# Antibody substitutions against OPG204

The target is soluble interferon alpha/beta receptor OPG204, from Salmonidae.

Target sequence: MKLTISLTDNTEVPSPRIIQPIRSRIGAVLGKRLVIDCKADPGLPDDFTLVYWLVNGTFPEVAYTDGRVSETEESVSEDGRVIQRSLVFKSVTAEDFRSTFTCVINSPAGLDQRTVTLMANHKAIFPPLSPTPNTKPRREQ

Starting antibody Fv, numbered sequentially along each chain: VH: QVQLVQSGAEVKKPGSSVKVSCKASGYTFTKYSISWVRQAPGQGLEWIGGISPRYGTTNYNAKFQGRVTITVDKSTTTAYMELSSLRSEDTAVYFCARIWPTNPGKQFDVWGQGTTVTVSS VL: DIQMTQSPSSLSASVGDRVTITCKASQSIGIMLAWYQQKPGKAPKFLIYAASKLESGVPDRFSGSGSGTDFTLTISSLQPEDFATYFCQQTILYPLTFGQGTKLEIK

Predicted structure:
Amino acid sequence: MKLTISLTDNTEVPSPRIIQPIRSRIGAVLGKRLVIDCKADPGLPDDFTLVYWLVNGTFPEVAYTDGRVSETEESVSEDGRVIQRSLVFKSVTAEDFRSTFTCVINSPAGLDQRTVTLMANHKAIFPPLSPTPNTKPRREQ
Amino acid sequence: QVQLVQSGAEVKKPGSSVKVSCKASGYTFTKYSISWVRQAPGQGLEWIGGISPRYGTTNYNAKFQGRVTITVDKSTTTAYMELSSLRSEDTAVYFCARIWPTNPGKQFDVWGQGTTVTVSS
Amino acid sequence: DIQMTQSPSSLSASVGDRVTITCKASQSIGIMLAWYQQKPGKAPKFLIYAASKLESGVPDRFSGSGSGTDFTLTISSLQPEDFATYFCQQTILYPLTFGQGTKLEIK
């Protein structure tokens, strides 16, 4: 009989989970700014978890070398239960409507992902938020 | 100065355990996870696992699951790695290292000096 | 697990030479790659993250490039202090894994 207090039993650790995007289709307007939030629950707060975006299976830094589409820095809620990273379009292009955008959460306890596509929205849209400047990552040194 | 300072060399017999310490200084201990990485003589680097001091959560390489325990003491800003059921192939230099999380990725920006563990009869 | 394979395993070069070391991932890792320098008896020293971004204090003769599965580290003009072993590391999936190393020796 094995000890019941072992931390080696991964079935007791909640799997990571994408909270947002909720819908698989996101309204967008050609030529306008767009922000797609990814919000994820790591299951158990930790420093090992990564949240990132893929565009057609590759990273935005590879797909958009001019920076038209980029990711924000990761932010973590005070209780560690929500990790957020957003995909920011300076302007939406026609090719974006033929692309897929996947948010991924990768943790020691598992992996989750959510894929969205854009759909044309010709009515009112909410103004995009200004992106945070892309700067060198900070750390204590 | 950000610094990781490890305990001294160990000589152990097969079947025993070793516990290596890693004292962190010069930064907010709870802001960064610490991992353990080993290097057998003349070999490459192998990630053993790590711990988040803030949350107490651990992450182990499956190769070591069941034999390794990584802990922290926040009051002394010290991480520990204990490896049990030692074999001769566990002879290596054991490093602690701080994870610097960026997007993109998790890399080790600060390393301890290493602790030589020798397992022999 | 993601396997990282470096080549060559070792090479000899002279001060002033240009050197290129390669690292190949067993699956695409985007730009999620770091490079380290290790001198005998010492801990690894962090050089490069995100495939191409130099850590503060690293001389600009070091450069990194690549994406997907194929990456290179280049030293444009070797200095005496550059003779060391170099490791790549994929930084995206657990377990974190390293290349087997490339030993750069003085000719």

Every structure here is predicted, and every binding outcome is inferred from those structures rather than measured.

## Step 1: VH 106 and 109

Problem: What happens when two charges in CDR-H3 become hydrophobic, through K to M at position 106 and D to F at position 109 of VH?

Solution: The pair is predicted to destabilize the complex severely, so the start remains the running best. VH K106 hydrogen-bonds to the target's D47 backbone and rests against F48 and L50, while VH D109 forms a salt bridge with target R139. Neither replacement can supply those polar bonds. The variant cannot be placed reliably, however, so its contacts are unknown and neither substitution can be singled out.

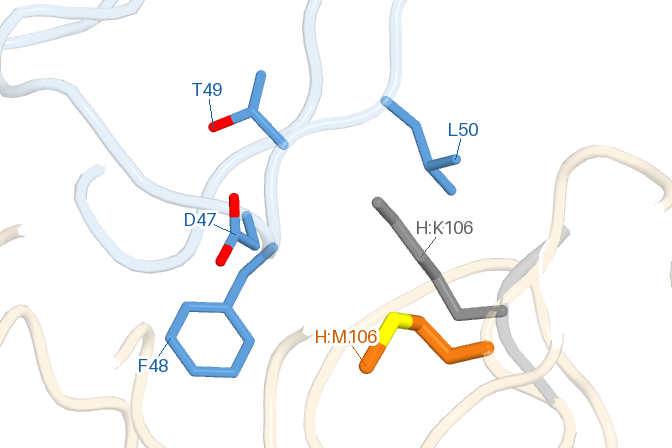
K to M at VH position 106 is laid onto the earlier pose, with the old side chain gray, the new one orange, and target D47, F48, T49 and L50 blue. Here and below, any dashes link polar atoms that lie close in one sampled model; the text follows the consensus of the predictions, so the two can differ.

## Step 2: VL 30

Problem: How does adding a side chain in CDR-L1, G to M at position 30 of VL, affect the complex?

Solution: Predicted affinity is lower, and glycine stays. Glycine only grazes target F59, and methionine merely brushes target Y52, L54, V104 and Q113. The antibody shifts, gaining packing on target Y52 and F59, but VH W100 and T102 leave target P137 and VH N103 loses its hydrogen bond to target R85. The rearrangement apparently costs more than it returns.

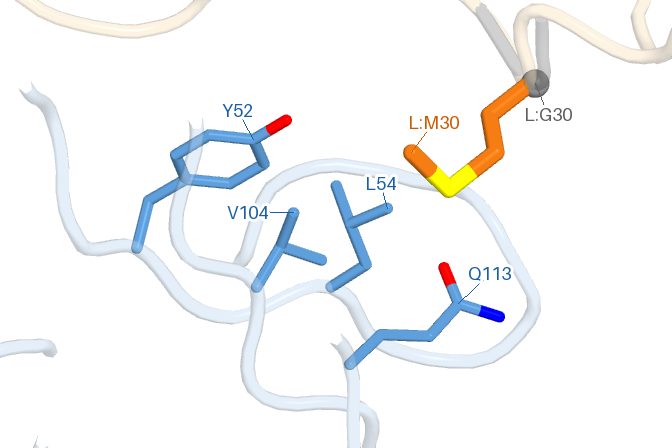
G to M at VL position 30 appears with target Y52, L54, V104 and Q113, the old binder laid onto the new pose.

## Step 3: VH 55 and 98

Problem: What follows from Y to L at position 55 in CDR-H2 together with R to K at position 98 in CDR-H3, both in VH?

Solution: The modelled interface deteriorates, and neither is kept. VH Y55 lies against target P45 and D46, whereas leucine reaches only P45. VH R98 hydrogen-bonds to the target's E140 backbone, despite sitting near the like charge of R139; lysine makes no lasting contact. The pose also moves, separating VH V2 and T28 from target Q141 and E140. Either substitution could be responsible.

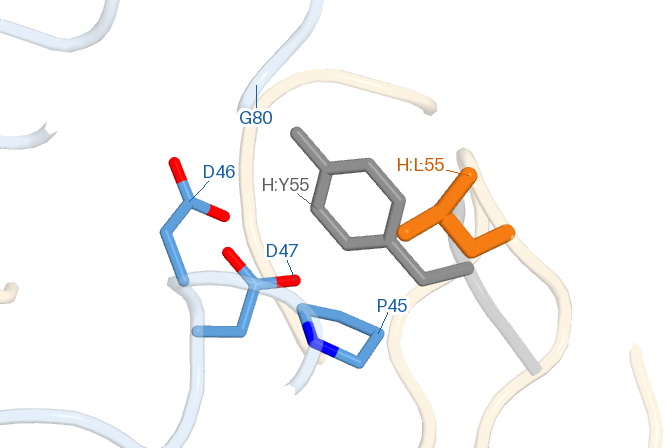
Y to L at VH position 55 is shown with target P45, D46, D47 and G80.

## Step 4: VH 55

Problem: What does a different ring do here, with Y to H at position 55 of VH alone?

Solution: The predicted effect is negative, so tyrosine remains. Histidine still meets target P45 and D46, and the local contacts do not explain the result. Farther away, VH W100 loses its hydrogen bond to the target's R138 backbone, and VL Y49 leaves target P137. Perhaps the larger ring helps seat the antibody.

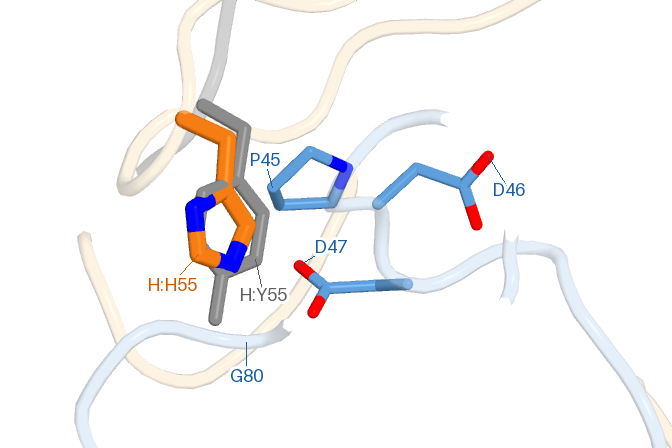
Y to H at VH position 55 is shown with target P45, D46, D47 and G80.

## Step 5: VL 55

Problem: How does the complex respond to a charge reversal in CDR-L2, E to R at position 55 of VL?

Solution: Predicted affinity is about the same, and the running best stands. The salt bridge to target R139 disappears, and arginine finds no steady partner. As the pose shifts, VH T57 gains packing on target D46, while VH V2 and T28 release target Q141 and E140. This salt bridge appears dispensable.

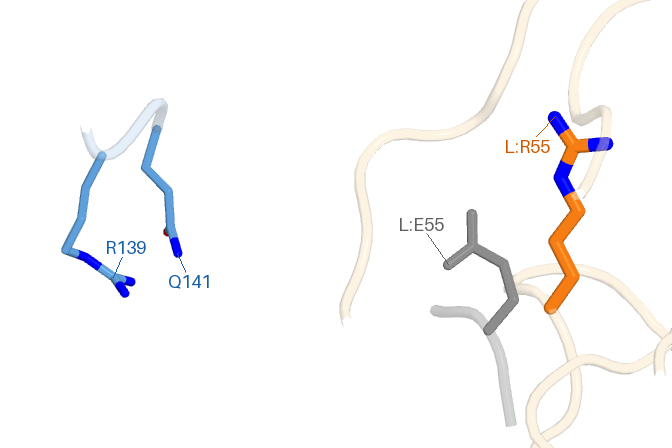
E to R at VL position 55 is drawn with target R139 and Q141.

## Step 6: VH 31 and 52

Problem: What comes of K to R at position 31 in CDR-H1 and S to N at position 52 in CDR-H2, both in VH?

Solution: Predicted affinity is far lower, and both are dropped. VH K31 forms a salt bridge with target E140, and VH S52 hydrogen-bonds to target D47. The variant has no dependable pose for comparison. Since arginine preserves the charge, crowding by asparagine is plausible, but it is not tested separately.

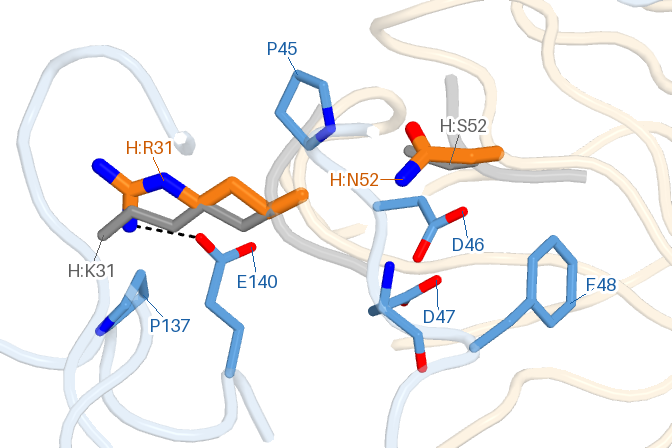
K to R at VH position 31 and S to N at VH position 52 appear with target residues including D47, F48 and E140.

## Step 7: VH 102 and VL 55

Problem: What if two side chains shrink, with T to S at position 102 of VH, in CDR-H3, and E to D at position 55 of VL?

Solution: The predicted effect is roughly neutral, and the pair is not adopted. Aspartate preserves the salt bridge to target R139. Serine gives up threonine's packing on target P137, which VH W100 and VL Y49 also leave, and W100 loses its bond to the target's R138 backbone. This stretch seems to tolerate looser contact.

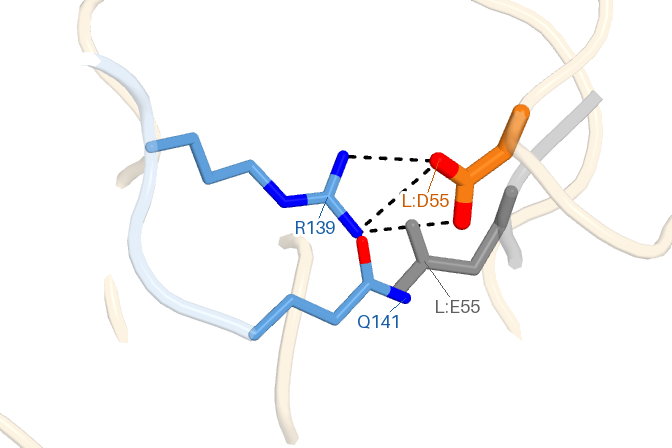
E to D at VL position 55 is drawn with target R139 and Q141.

## Step 8: VH 104 and VL 92

Problem: How do two aromatic rings fare, with P to F at position 104 of VH, in CDR-H3, and I to Y at position 92 of VL, in CDR-L3?

Solution: The modelled interface improves greatly, making this the running best. Proline scarcely reaches target E61, whereas phenylalanine lies against target F59, E61 and P137. VL Y92 keeps the backbone hydrogen bond to target N106 but loses isoleucine's packing on target Y52 and F59. Nearby, VL I31 trades target E61 for F59 and V62. Better burial of target F59 may explain the gain, though the credit belongs to the pair.

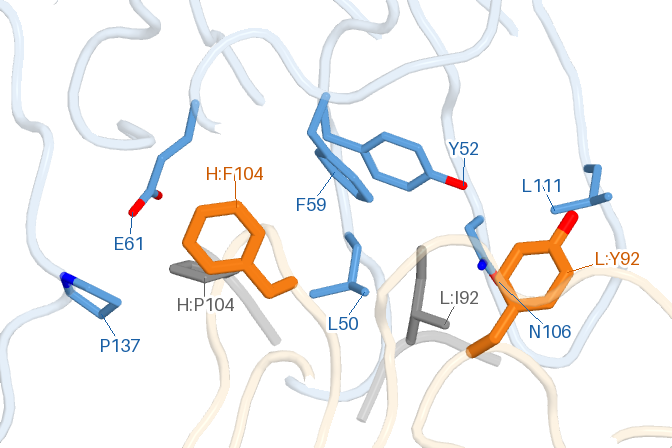
P to F at VH position 104 and I to Y at VL position 92 appear with target residues including Y52, F59, E61 and N106.

## Step 9: VH 103

Problem: What does a positive charge in CDR-H3 do, introduced as N to K at position 103 of VH?

Solution: It is predicted to destabilize the complex, so asparagine stays. In the running best, VH N103 hydrogen-bonds to target E71 and touches R85. Lysine makes salt bridges with target E61 and E71, but VL K53 loses its own bridge to E61. Competition for that acid, and closeness to positive target R85, may outweigh the new attraction.

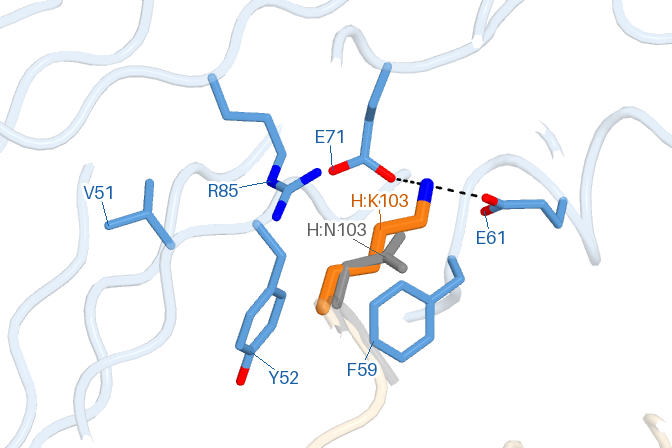
N to K at VH position 103 is shown with target residues including E61, E71 and R85.

## Step 10: VH 101

Problem: What does the same charge do two residues earlier, as P to K at position 101 of VH?

Solution: Predicted affinity is higher, and the substitution joins the running best. Proline has no persistent target contact. Lysine runs along target T49 and L50, hydrogen-bonds to the T49 backbone and forms a salt bridge with target E74, although VH K106 loses its packing on target F48. Both the hydrocarbon stem and the charged tip find partners, which probably accounts for the gain.

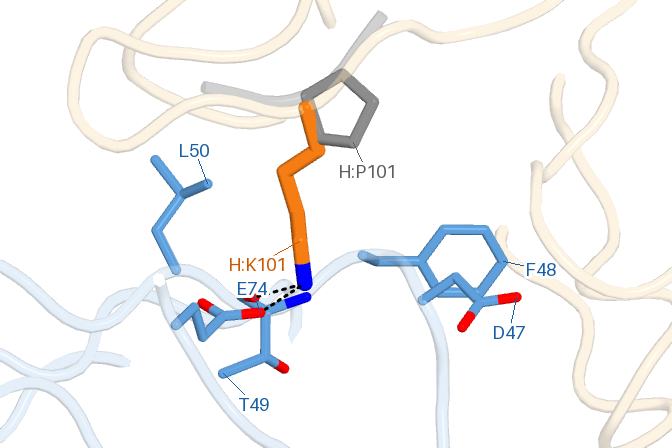
P to K at VH position 101 is shown with target D47, F48, T49, L50 and E74.

## Step 11: VH 55

Problem: How does a flexible chain compare with a ring, in Y to M at position 55 of VH?

Solution: The predicted effect is strongly negative, and tyrosine is retained. It now spans target P45, D46, D47 and G80, while methionine covers only P45 and D46. VH S33 also loses target F48, though VL M32 gains target L50. Together with histidine and leucine, this suggests that the site favors tyrosine's broad face.

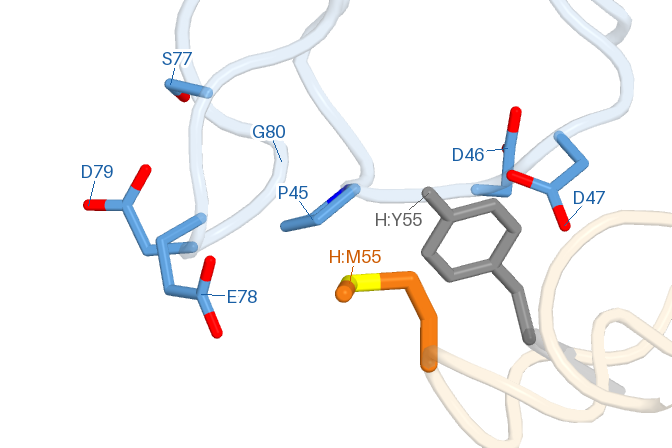
Y to M at VH position 55 appears with target residues including P45, D46, D47 and G80.

## Step 12: VH 33 and 104

Problem: What if VH gains one ring and loses another, through S to F at position 33 in CDR-H1 and F to N at position 104?

Solution: The modelled interface deteriorates sharply, leaving the running best unchanged. VH S33 sits against target F48, but phenylalanine meets the charged D47 instead. VH N104 hydrogen-bonds to target E61 while surrendering the ring's packing on F59 and E61. Covering an acid and uncovering a hydrophobic patch could each be costly.

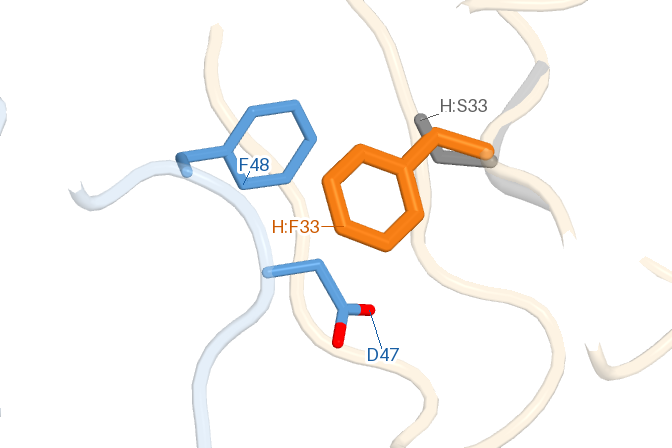
S to F at VH position 33 appears with target D47 and F48, the old binder laid onto the new pose.

## Step 13: VH 52 and 104

Problem: What results from S to Y at position 52 with F to P at position 104, both in VH?

Solution: Predicted affinity is much lower, and neither is carried forward. Tyrosine touches target D46 and D47 but lacks serine's hydrogen bond to D47. Proline abandons target F59 and E61 and only skims R85. In the shifted pose, VH S33 bonds to target D47, but VH Y55 loses target D46 and G80. The result echoes steps 6 and 12, again without isolating either position.

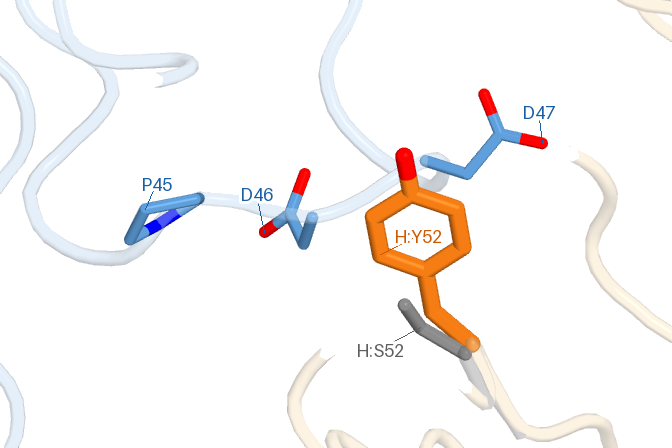
S to Y at VH position 52 appears with target P45, D46 and D47, the old binder laid onto the new pose.

## Step 14: VH 106 and VL 30

Problem: What happens with K to R at position 106 of VH and G to L at position 30 of VL?

Solution: The pair is predicted to stabilize the complex and enters the running best. Arginine keeps lysine's packing on target L50 and adds hydrogen bonds to the target's F48 backbone and to both backbone and side chain of N106, as suits its branched, donor-rich tip. Leucine reaches target L54 and F59, where glycine has no steady contact, and VL L93 gains target L111. Both substitutions plausibly contribute, but step 2 warns that hydrophobic bulk at VL 30 is not sufficient by itself.

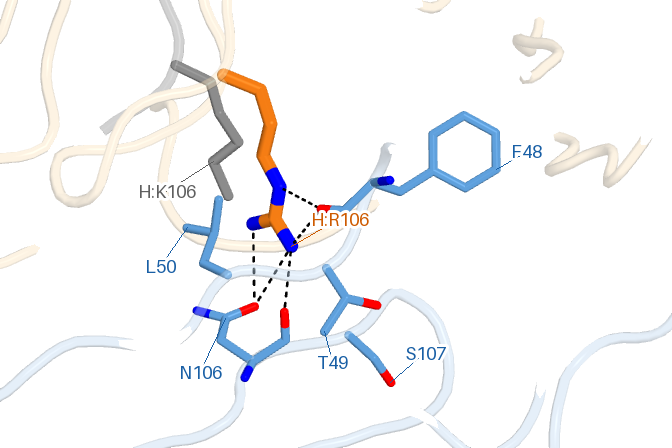
K to R at VH position 106 is shown with target F48, T49, L50, N106 and S107.

## What the predictions favor

The overall best is the design from step 14, with far higher predicted affinity than the start. It carries VH K101, F104 and R106, and VL L30 and Y92.

Final sequence: VH: QVQLVQSGAEVKKPGSSVKVSCKASGYTFTKYSISWVRQAPGQGLEWIGGISPRYGTTNYNAKFQGRVTITVDKSTTTAYMELSSLRSEDTAVYFCARIWKTNFGRQFDVWGQGTTVTVSS VL: DIQMTQSPSSLSASVGDRVTITCKASQSILIMLAWYQQKPGKAPKFLIYAASKLESGVPDRFSGSGSGTDFTLTISSLQPEDFATYFCQQTYLYPLTFGQGTKLEIK

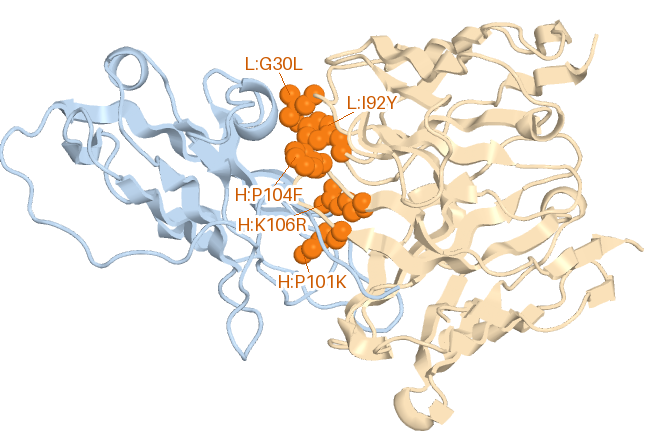
The whole final complex has the target pale blue, the binder pale orange, and side chains that differ from the start as orange spheres.

Around target residues 45 to 50, the predictions favor a broad tyrosine at VH 55 and long positive side chains at VH 101 and 106 that bond to the backbone and reach target E74 and N106. Around target F59, they favor an aromatic ring at VH 104 and leucine at VL 30. Small serines appear to suit VH 33 and 52. Of these preferences, only those at VH 55 and 101 rest on single substitutions.

The predictions argue against replacing VH Y55 with smaller side chains, putting lysine at VH 103 or methionine at VL 30, and making VH 106 and 109 hydrophobic together. VL 55 and VH 102, which face the target's C-terminal tail, appear more forgiving.